# Fitting a minibinder to a bacterial DUF2750 domain

This site asked a binder to cover exposed nonpolar side chains while satisfying the polar groups around them. Two tryptophans and a methionine lay among a glycine-containing loop, strand residues and a helix bearing acidic side chains. The target was a bacterial DUF2750 domain-containing protein, and the binder was a 73-residue helical minibinder.

Target sequence: MLGLKQDSIDQYNRFIEIVKKERLVWGLMSDSGWATAPSNEYEDTIIIPFWSHKAYAQRVATKEWATYKPTSIGFDEFVDSWLKGMNENGNIVGVNWNAHLIGKEIEPKDLAKDLLAK

Starting binder: PETITLEDLEKILAFLSKRPEVPEEALELGGKAFRDAIKNSPSGKSISLEEFKKLFNQHFPPSIFEKILAQLQ

Co-folded model of the target and the binder:
């Protein structure tokens, strides 16, 4: 339990560091759109997961997500359009989820604050 | 508008193709999804704005939806 929570925190911090440095964010895309999952923490809420590395997104593209492909979004577009729109739409962000779909869930406004912080 | 036709869709896709926040993959897959939805609709000619918005939000940043509607006015 604590190890999984610490891993999620470590992966969240890695996402922040790498995305600020590389200026790219990766999601998973298919004919059905971006990969999503229902939230256990937020009632009636859709989680949209994103990854700091193409390879991280690729390793999660299995089973029900096997037809999904890693697709990148630029940093400015992610913060200014995607996170803004997700916040207005009530969506939540999944951050660097592992292949078991375990990881941090965060409100788009809070993620944007962390990405824009010094 | 209350419905989105294939003619409306071509204007929308042209606008989306110019947006840096829209990955080319999203444009290709979203375009296919919209065309399929219109073809499979009861009329075969259009889909409701409500259905269009749901499909839009699945593929594109929700923040630009109102700008899309403005392209049709």
């Amino acid at each position: 339990m604590l190890g999984l929570k610490q891993d999620s925190i470590d992966q969240y911090n890695r996402f922040i560091e790498i995305v600020k440095k590389e200026r790219l964010v990766w999601g998973l895309m298919s004919d059905s759109g971006w990969a999503t999952a229902p939230s256990n923490e937020y009632e009636d809420t859709i989680i949209i997961p994103f990854w700091s590395h193409k390879a991280y997104a690729q390793r999660v593209a299995t089973k029900e997500w096997a037809t999904y492909k890693p697709t990148s979004i630029g940093f400015d577009e992610f913060v200014d359009s995607w996170l803004k729109g997700m916040n207005e739409n009530g969506n939540i962000v999944g951050v660097n989820w592992n292949a078991h779909l375990i990881g941090k869930e965060i409100e788009p406004k809070d993620l944007a604050k962390d990405l824009l912080a010094k | 508008p209350e419905t989105i036709t294939l003619e409306d869709l071509e204007k929308i896709l042209a606008f989306l193709s110019k947006r840096p926040e829209v990955p080319e993959e999203a444009l290709e897959l979203g375009g296919k999804a919209f065309r399929d939805a219109i073809k499979n609709s009861p009329s075969g000619k259009s889909i409701s704005l409500e259905e269009f918005k749901k499909l839009f939000n699945q593929h594109f940043p929700p923040s630009i939806f109102e700008k899309i509607l403005a392209q049709l006015q």

Initially, binder residues 20–29 lay against target Glu77, Ser81, Thr71 and Met29. Binder residues 58–63, at the end of helix 3 and in the following loop, ran from the target's Asp31–Trp34 loop to its helix around Trp82. All structures and outcomes here were computed, not measured, with each design judged at its predicted interface.

## Trial 1: H59F+P61L

With H59F+P61L, predicted binding was much stronger than for the starting design. Binder Phe59 gave up the histidine's hydrogen bonds to the backbone of target Asp31 and Gly33, but packed against target Met29 and Asp31 through Gly33. Its backbone still bonded to target Trp34. Binder Leu61 touched target Ser81 as well as Trp82.

Broader nonpolar packing probably outweighed the losses, which included binder Ser63's bond to the target Ser81 backbone, though neither substitution could be credited alone. This variant became the current lead.

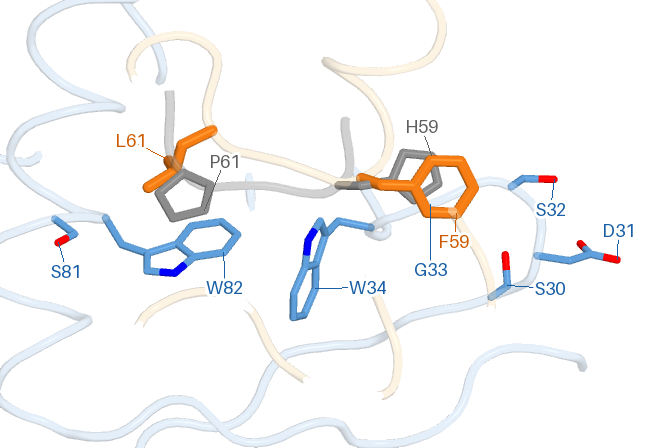
H59F+P61L near target Ser30–Trp34, Ser81 and Trp82, with old side chains gray, new ones orange and target residues blue. These views use one predicted model apiece and draw its polar contacts as dashes; the text counts only contacts that most of the models share.

## Trial 2: Q58R+L61P

Q58R+L61P was predicted to be roughly neutral. Binder Arg58 simply kept the main-chain hydrogen bond with target Trp34. Binder Pro61 packed on target Trp82 but not Ser81, while binder Ser63 gained hydrogen bonds to that serine. These gains and losses may have cancelled, and the current lead stood.

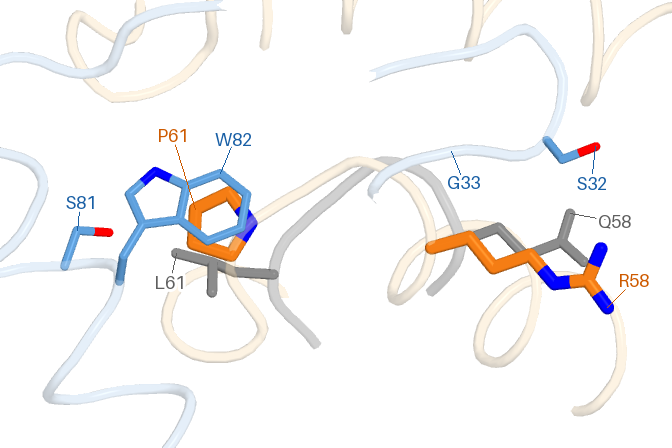
Q58R+L61P beside target Ser32, Gly33, Ser81 and Trp82.

## Trial 3: F59Y

F59Y came out far behind in the prediction. Binder Tyr59 gained a hydrogen bond to the target Asp31 backbone but no longer packed on target Met29. Accommodating the hydroxyl probably shifted the ring, at a cost the new bond did not repay.

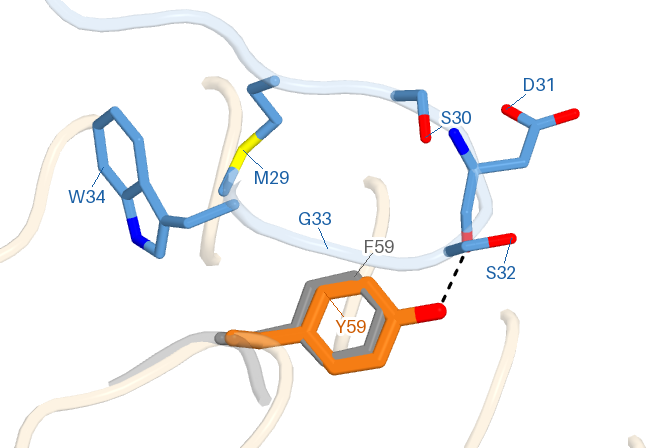
F59Y against target Met29 through Trp34.

## Trial 4: Q58R

Q58R alone improved predicted binding. Binder Arg58 kept the main-chain bond with target Trp34 and added a hydrogen bond to the target Ser32 backbone. That bond may have helped, as may a positive charge near a loop carrying an aspartate. This became the current lead, with Arg58, Phe59 and Leu61.

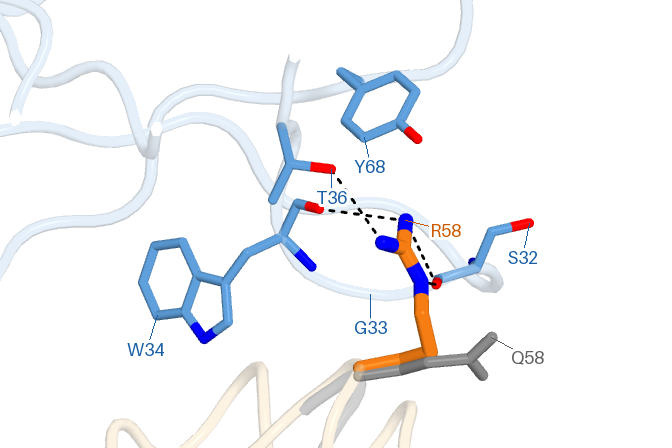
Q58R near target Ser32, Gly33, Trp34 and Thr36.

## Trial 5: R58Y+F59L+L61F

R58Y+F59L+L61F was predicted to be strongly deleterious. The variant could not be placed reliably on the target, so its contacts were unknown. It removed both the charge and the phenyl ring facing the target's Asp31–Trp34 loop and added bulk beside target Trp82, any of which could have mattered.

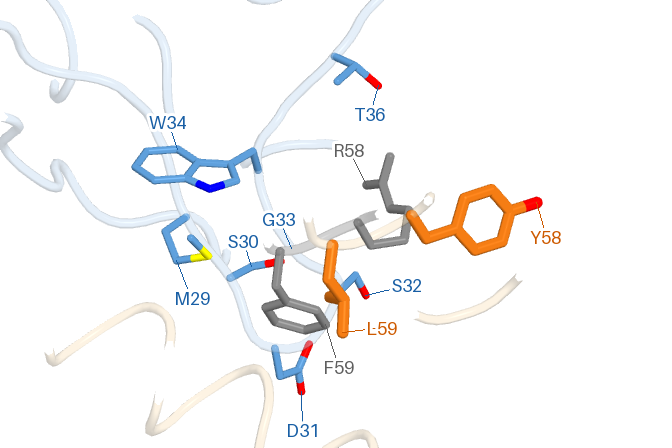
R58Y and F59L laid onto the earlier design's pose, near target Met29–Trp34 and Thr36.

## Trial 6: F59M

Predicted binding fell sharply with F59M, and again no dependable arrangement emerged. Methionine is nonpolar but flexible and lacks a flat face. This single substitution suggested that hydrophobicity at binder position 59 was insufficient without the ring's shape.

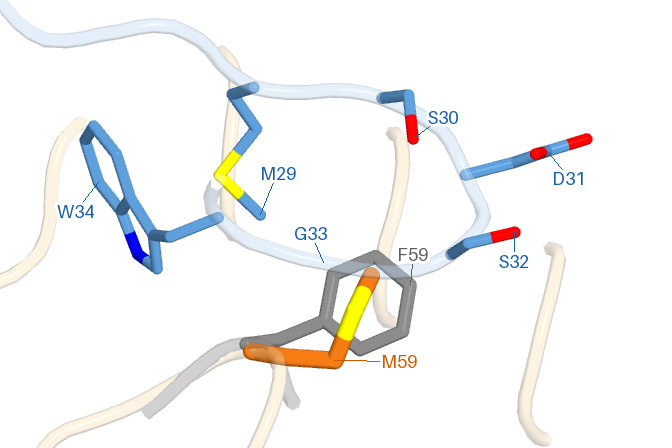
F59M beside target Met29 through Trp34.

## Trial 7: N57M+I68S

N57M+I68S left predicted binding essentially unchanged. Neither binder position, in helices 3 and 4 respectively, touched the target consistently before or after. Packing on target Met29 passed from binder Phe59 to binder Ala26, without evident consequence. The current lead was kept.

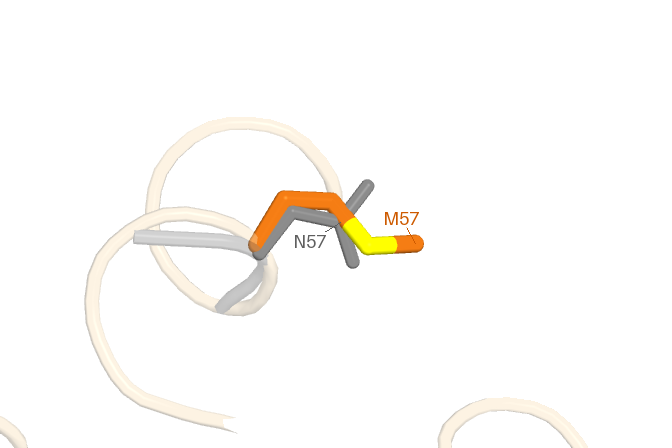
N57M, with no target residue close enough to be drawn.

## Trial 8: P20A+E21K+L61R

P20A+E21K+L61R was predicted to destabilize the complex greatly, and its placement was uncertain. In the current lead, binder Pro20 and Glu21 packed on target Glu77, and binder Leu61 on target Ser81 and Trp82. Loosening the proline-containing loop, reversing a charge or putting arginine on a nonpolar contact could each have contributed.

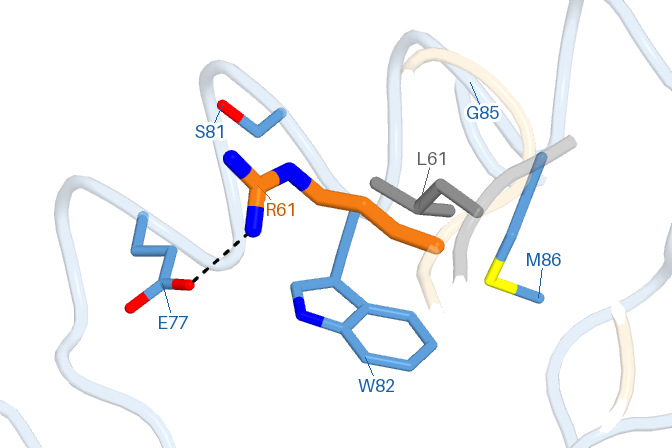
L61R near target Glu77, Ser81, Trp82, Gly85 and Met86.

## Trial 9: A26R+R58H+F59W

For A26R+R58H+F59W, predicted binding was far weaker, with no trustworthy model of the complex. Binder Ala26 had only grazed target Met29, and binder Phe59 had packed against the same residue. Enlarging both may have crowded that spot, although the loss of binder Arg58 confounded this reading.

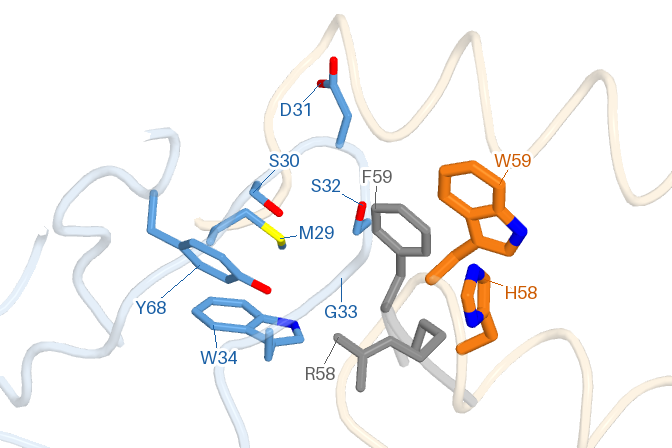
R58H and F59W near target Met29–Trp34 and Tyr68.

## Trial 10: F59V+L61F

F59V+L61F also fell far behind in the prediction, leaving no contacts that could be read with confidence. Valine at binder position 59 was probably too short to span the target's loop, and phenylalanine at 61 may have been too bulky beside target Trp82. The two effects were not separated.

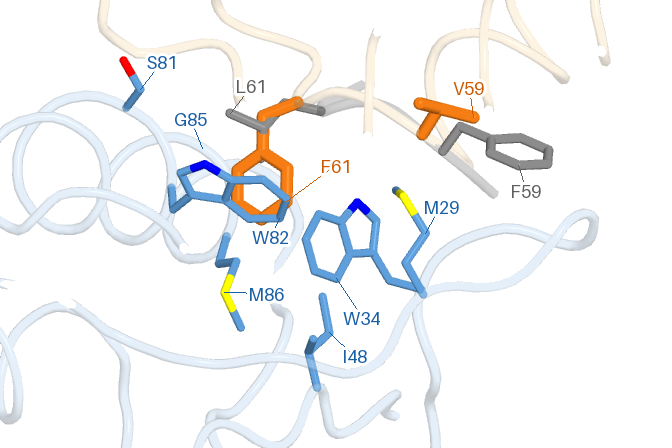
F59V+L61F among target Met29, Trp34, Ile48, Ser81 and Trp82.

## Trial 11: L61M

L61M greatly reduced predicted binding. Binder Met61 still packed on target Trp82 but lost target Ser81. That small change hardly explained so large an effect; perhaps this binder loop position suited a more compact, less flexible side chain.

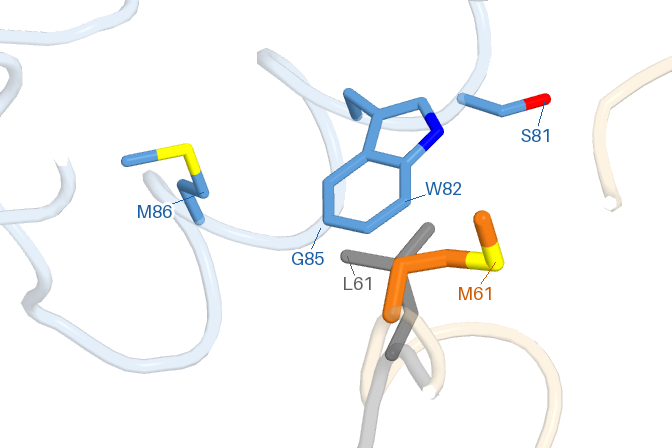
L61M beside target Ser81, Trp82, Gly85 and Met86.

## Trial 12: E25G+P62A

The prediction for E25G+P62A was weaker binding. Binder Gly25 lost the glutamate's packing on target Thr71, and binder Ala62 only brushed target Asn89, where proline had packed. Binder Ala26 regained target Met29. Thinner peripheral packing was a plausible cause, as was glycine's tendency to loosen a helix, here helix 2.

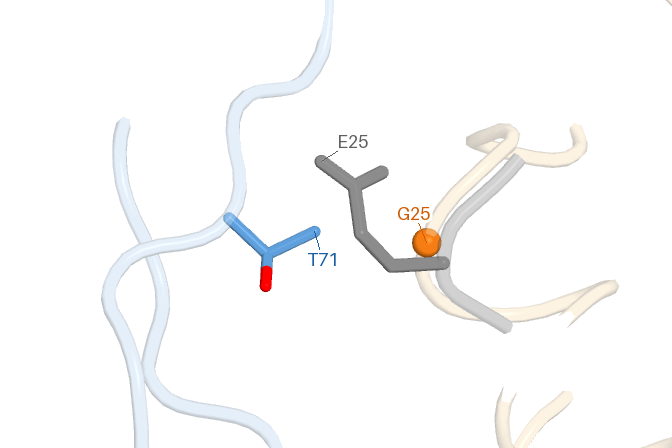
E25G beside target Thr71.

## Trial 13: E28K+L61P+P62G

E28K+L61P+P62G was predicted to be beneficial. Binder position 28 made no lasting target contact with either side chain. Binder Pro61 packed on target Ser81 and Trp82, as leucine had, while binder Gly62 only skimmed target Gly85, Glu88 and Asn89. Binder Ser63 now bonded to the target Ser81 backbone and packed on target Lys84.

The Pro-Gly pair may have let the loop settle against the target helix, and Lys28 may have complemented the acidic surface from a distance, but no substitution was isolated. All three entered the current lead.

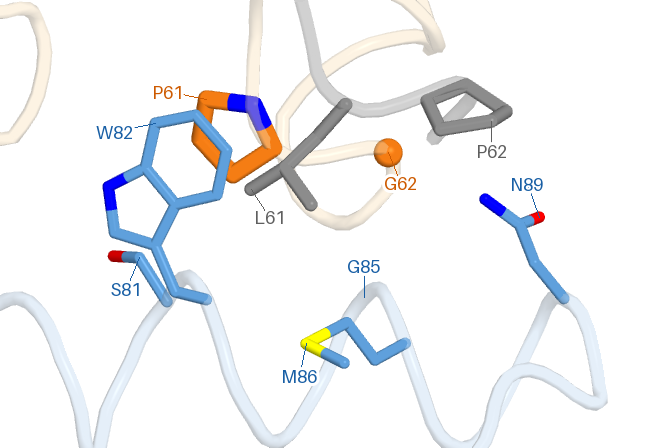
L61P and P62G along target Ser81, Trp82, Gly85, Met86 and Asn89.

## Trial 14: E21V+P23V+P61N

E21V+P23V+P61N was predicted to be highly deleterious, and the binder found no convincing position. Binder Pro23 had packed on target Trp34 and Thr71, and binder Pro61 on target Ser81 and Trp82. Replacing both probably cost loop rigidity and tryptophan packing, though changing binder Glu21, which lay on target Glu77 and Ser81, may also have mattered.

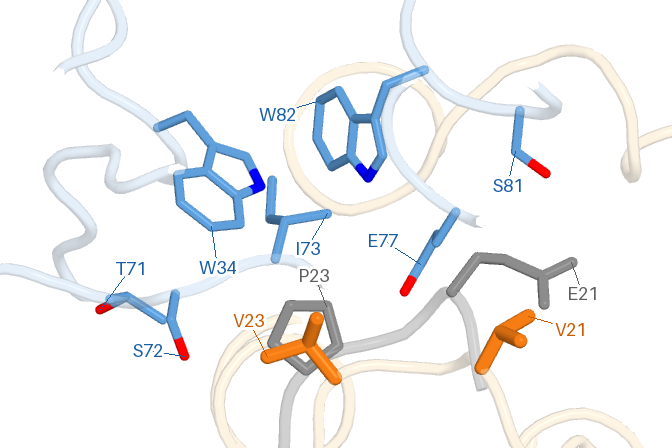
E21V and P23V near target Trp34, Thr71, Glu77, Ser81 and Trp82.

## Trial 15: S63G

With S63G, predicted binding was much weaker. Binder Gly63 lost the hydrogen bond to the target Ser81 backbone and the packing on target Lys84, and merely grazed target Gly85. Binder Pro61 shifted from target Ser81 toward Trp34 and Ile48, while binder Pro23 traded target Thr71 for Trp82. The serine seemed to hold this loop in register, and a second consecutive glycine probably added unwanted freedom.

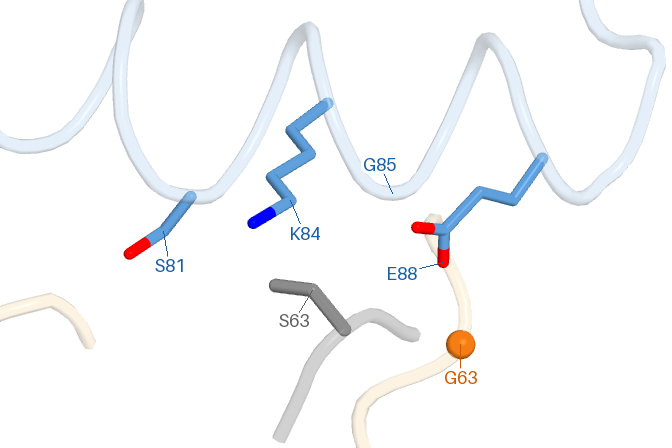
S63G near target Ser81, Lys84, Gly85 and Glu88.

## Trial 16: R58K

R58K was about neutral in the prediction. Binder Lys58 kept the main-chain bond with target Trp34 but lost the bond to the target Ser32 backbone. That bond therefore seemed dispensable, and positive charge or side-chain length may better explain the gain in trial 4. The current lead retained arginine.

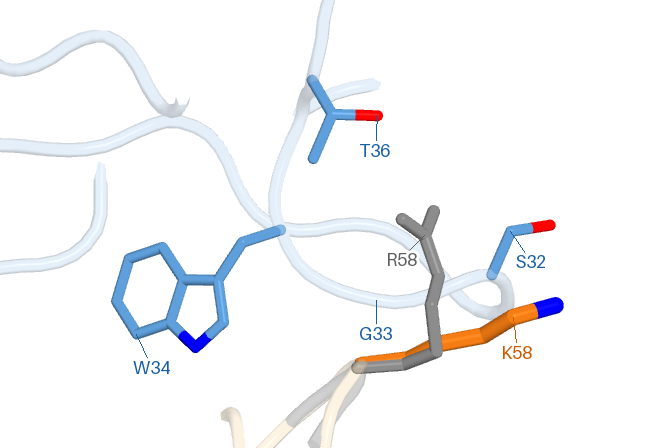
R58K near target Ser32, Gly33, Trp34 and Thr36.

## Trial 17: E21K+E25Q+F60L

E21K+E25Q+F60L was predicted to destabilize the complex severely, and yielded no reliable geometry. Binder Glu25 and Phe60 had touched the target only lightly, whereas binder Glu21 had packed on target Glu77 and Ser81 and bonded through its backbone to target Trp82. Every variant replacing Glu21 fared badly, but none changed it alone, and Phe60 might have supported the binder's own fold.

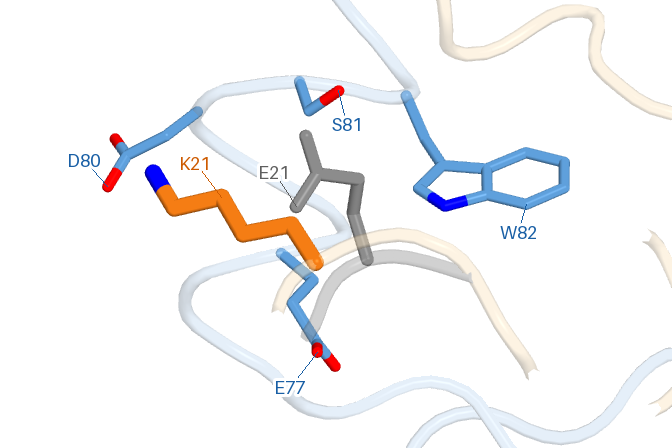
E21K near target Glu77, Asp80, Ser81 and Trp82.

## The best design and what the target wants

The best design came from trial 13. It carried E28K+Q58R+H59F+P62G, with position 61 back to its original proline. Its modelled interface was confident, and its predicted binding was far stronger than the starting design's.

Final binder: PETITLEDLEKILAFLSKRPEVPEEALKLGGKAFRDAIKNSPSGKSISLEEFKKLFNRFFPGSIFEKILAQLQ

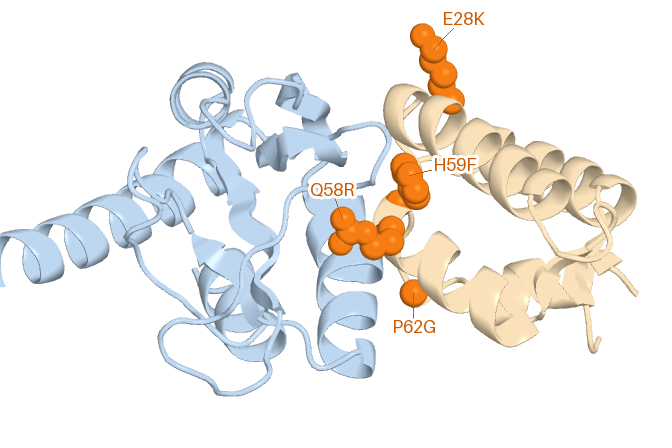
The final complex, with the target pale blue, the binder pale orange and side chains differing from the start as orange spheres.

The predictions favored phenylalanine at binder position 59, lying against target Met29 and the Asp31–Gly33 stretch. At 58 they favored a long, positive side chain, with the backbone of both positions bonding to target Trp34. Against the target helix, they favored compact, nonpolar leucine or proline at binder position 61 on Trp82. In the Pro61-Gly62 loop, they favored serine at 63, bonding to the target Ser81 backbone.

Binder Pro20, Glu21, Pro23 and Leu29 carried the rest of the interface, although none was tested individually. The clearest things to avoid, by these predictions, were tyrosine or methionine at binder position 59, methionine at 61 and glycine at 63.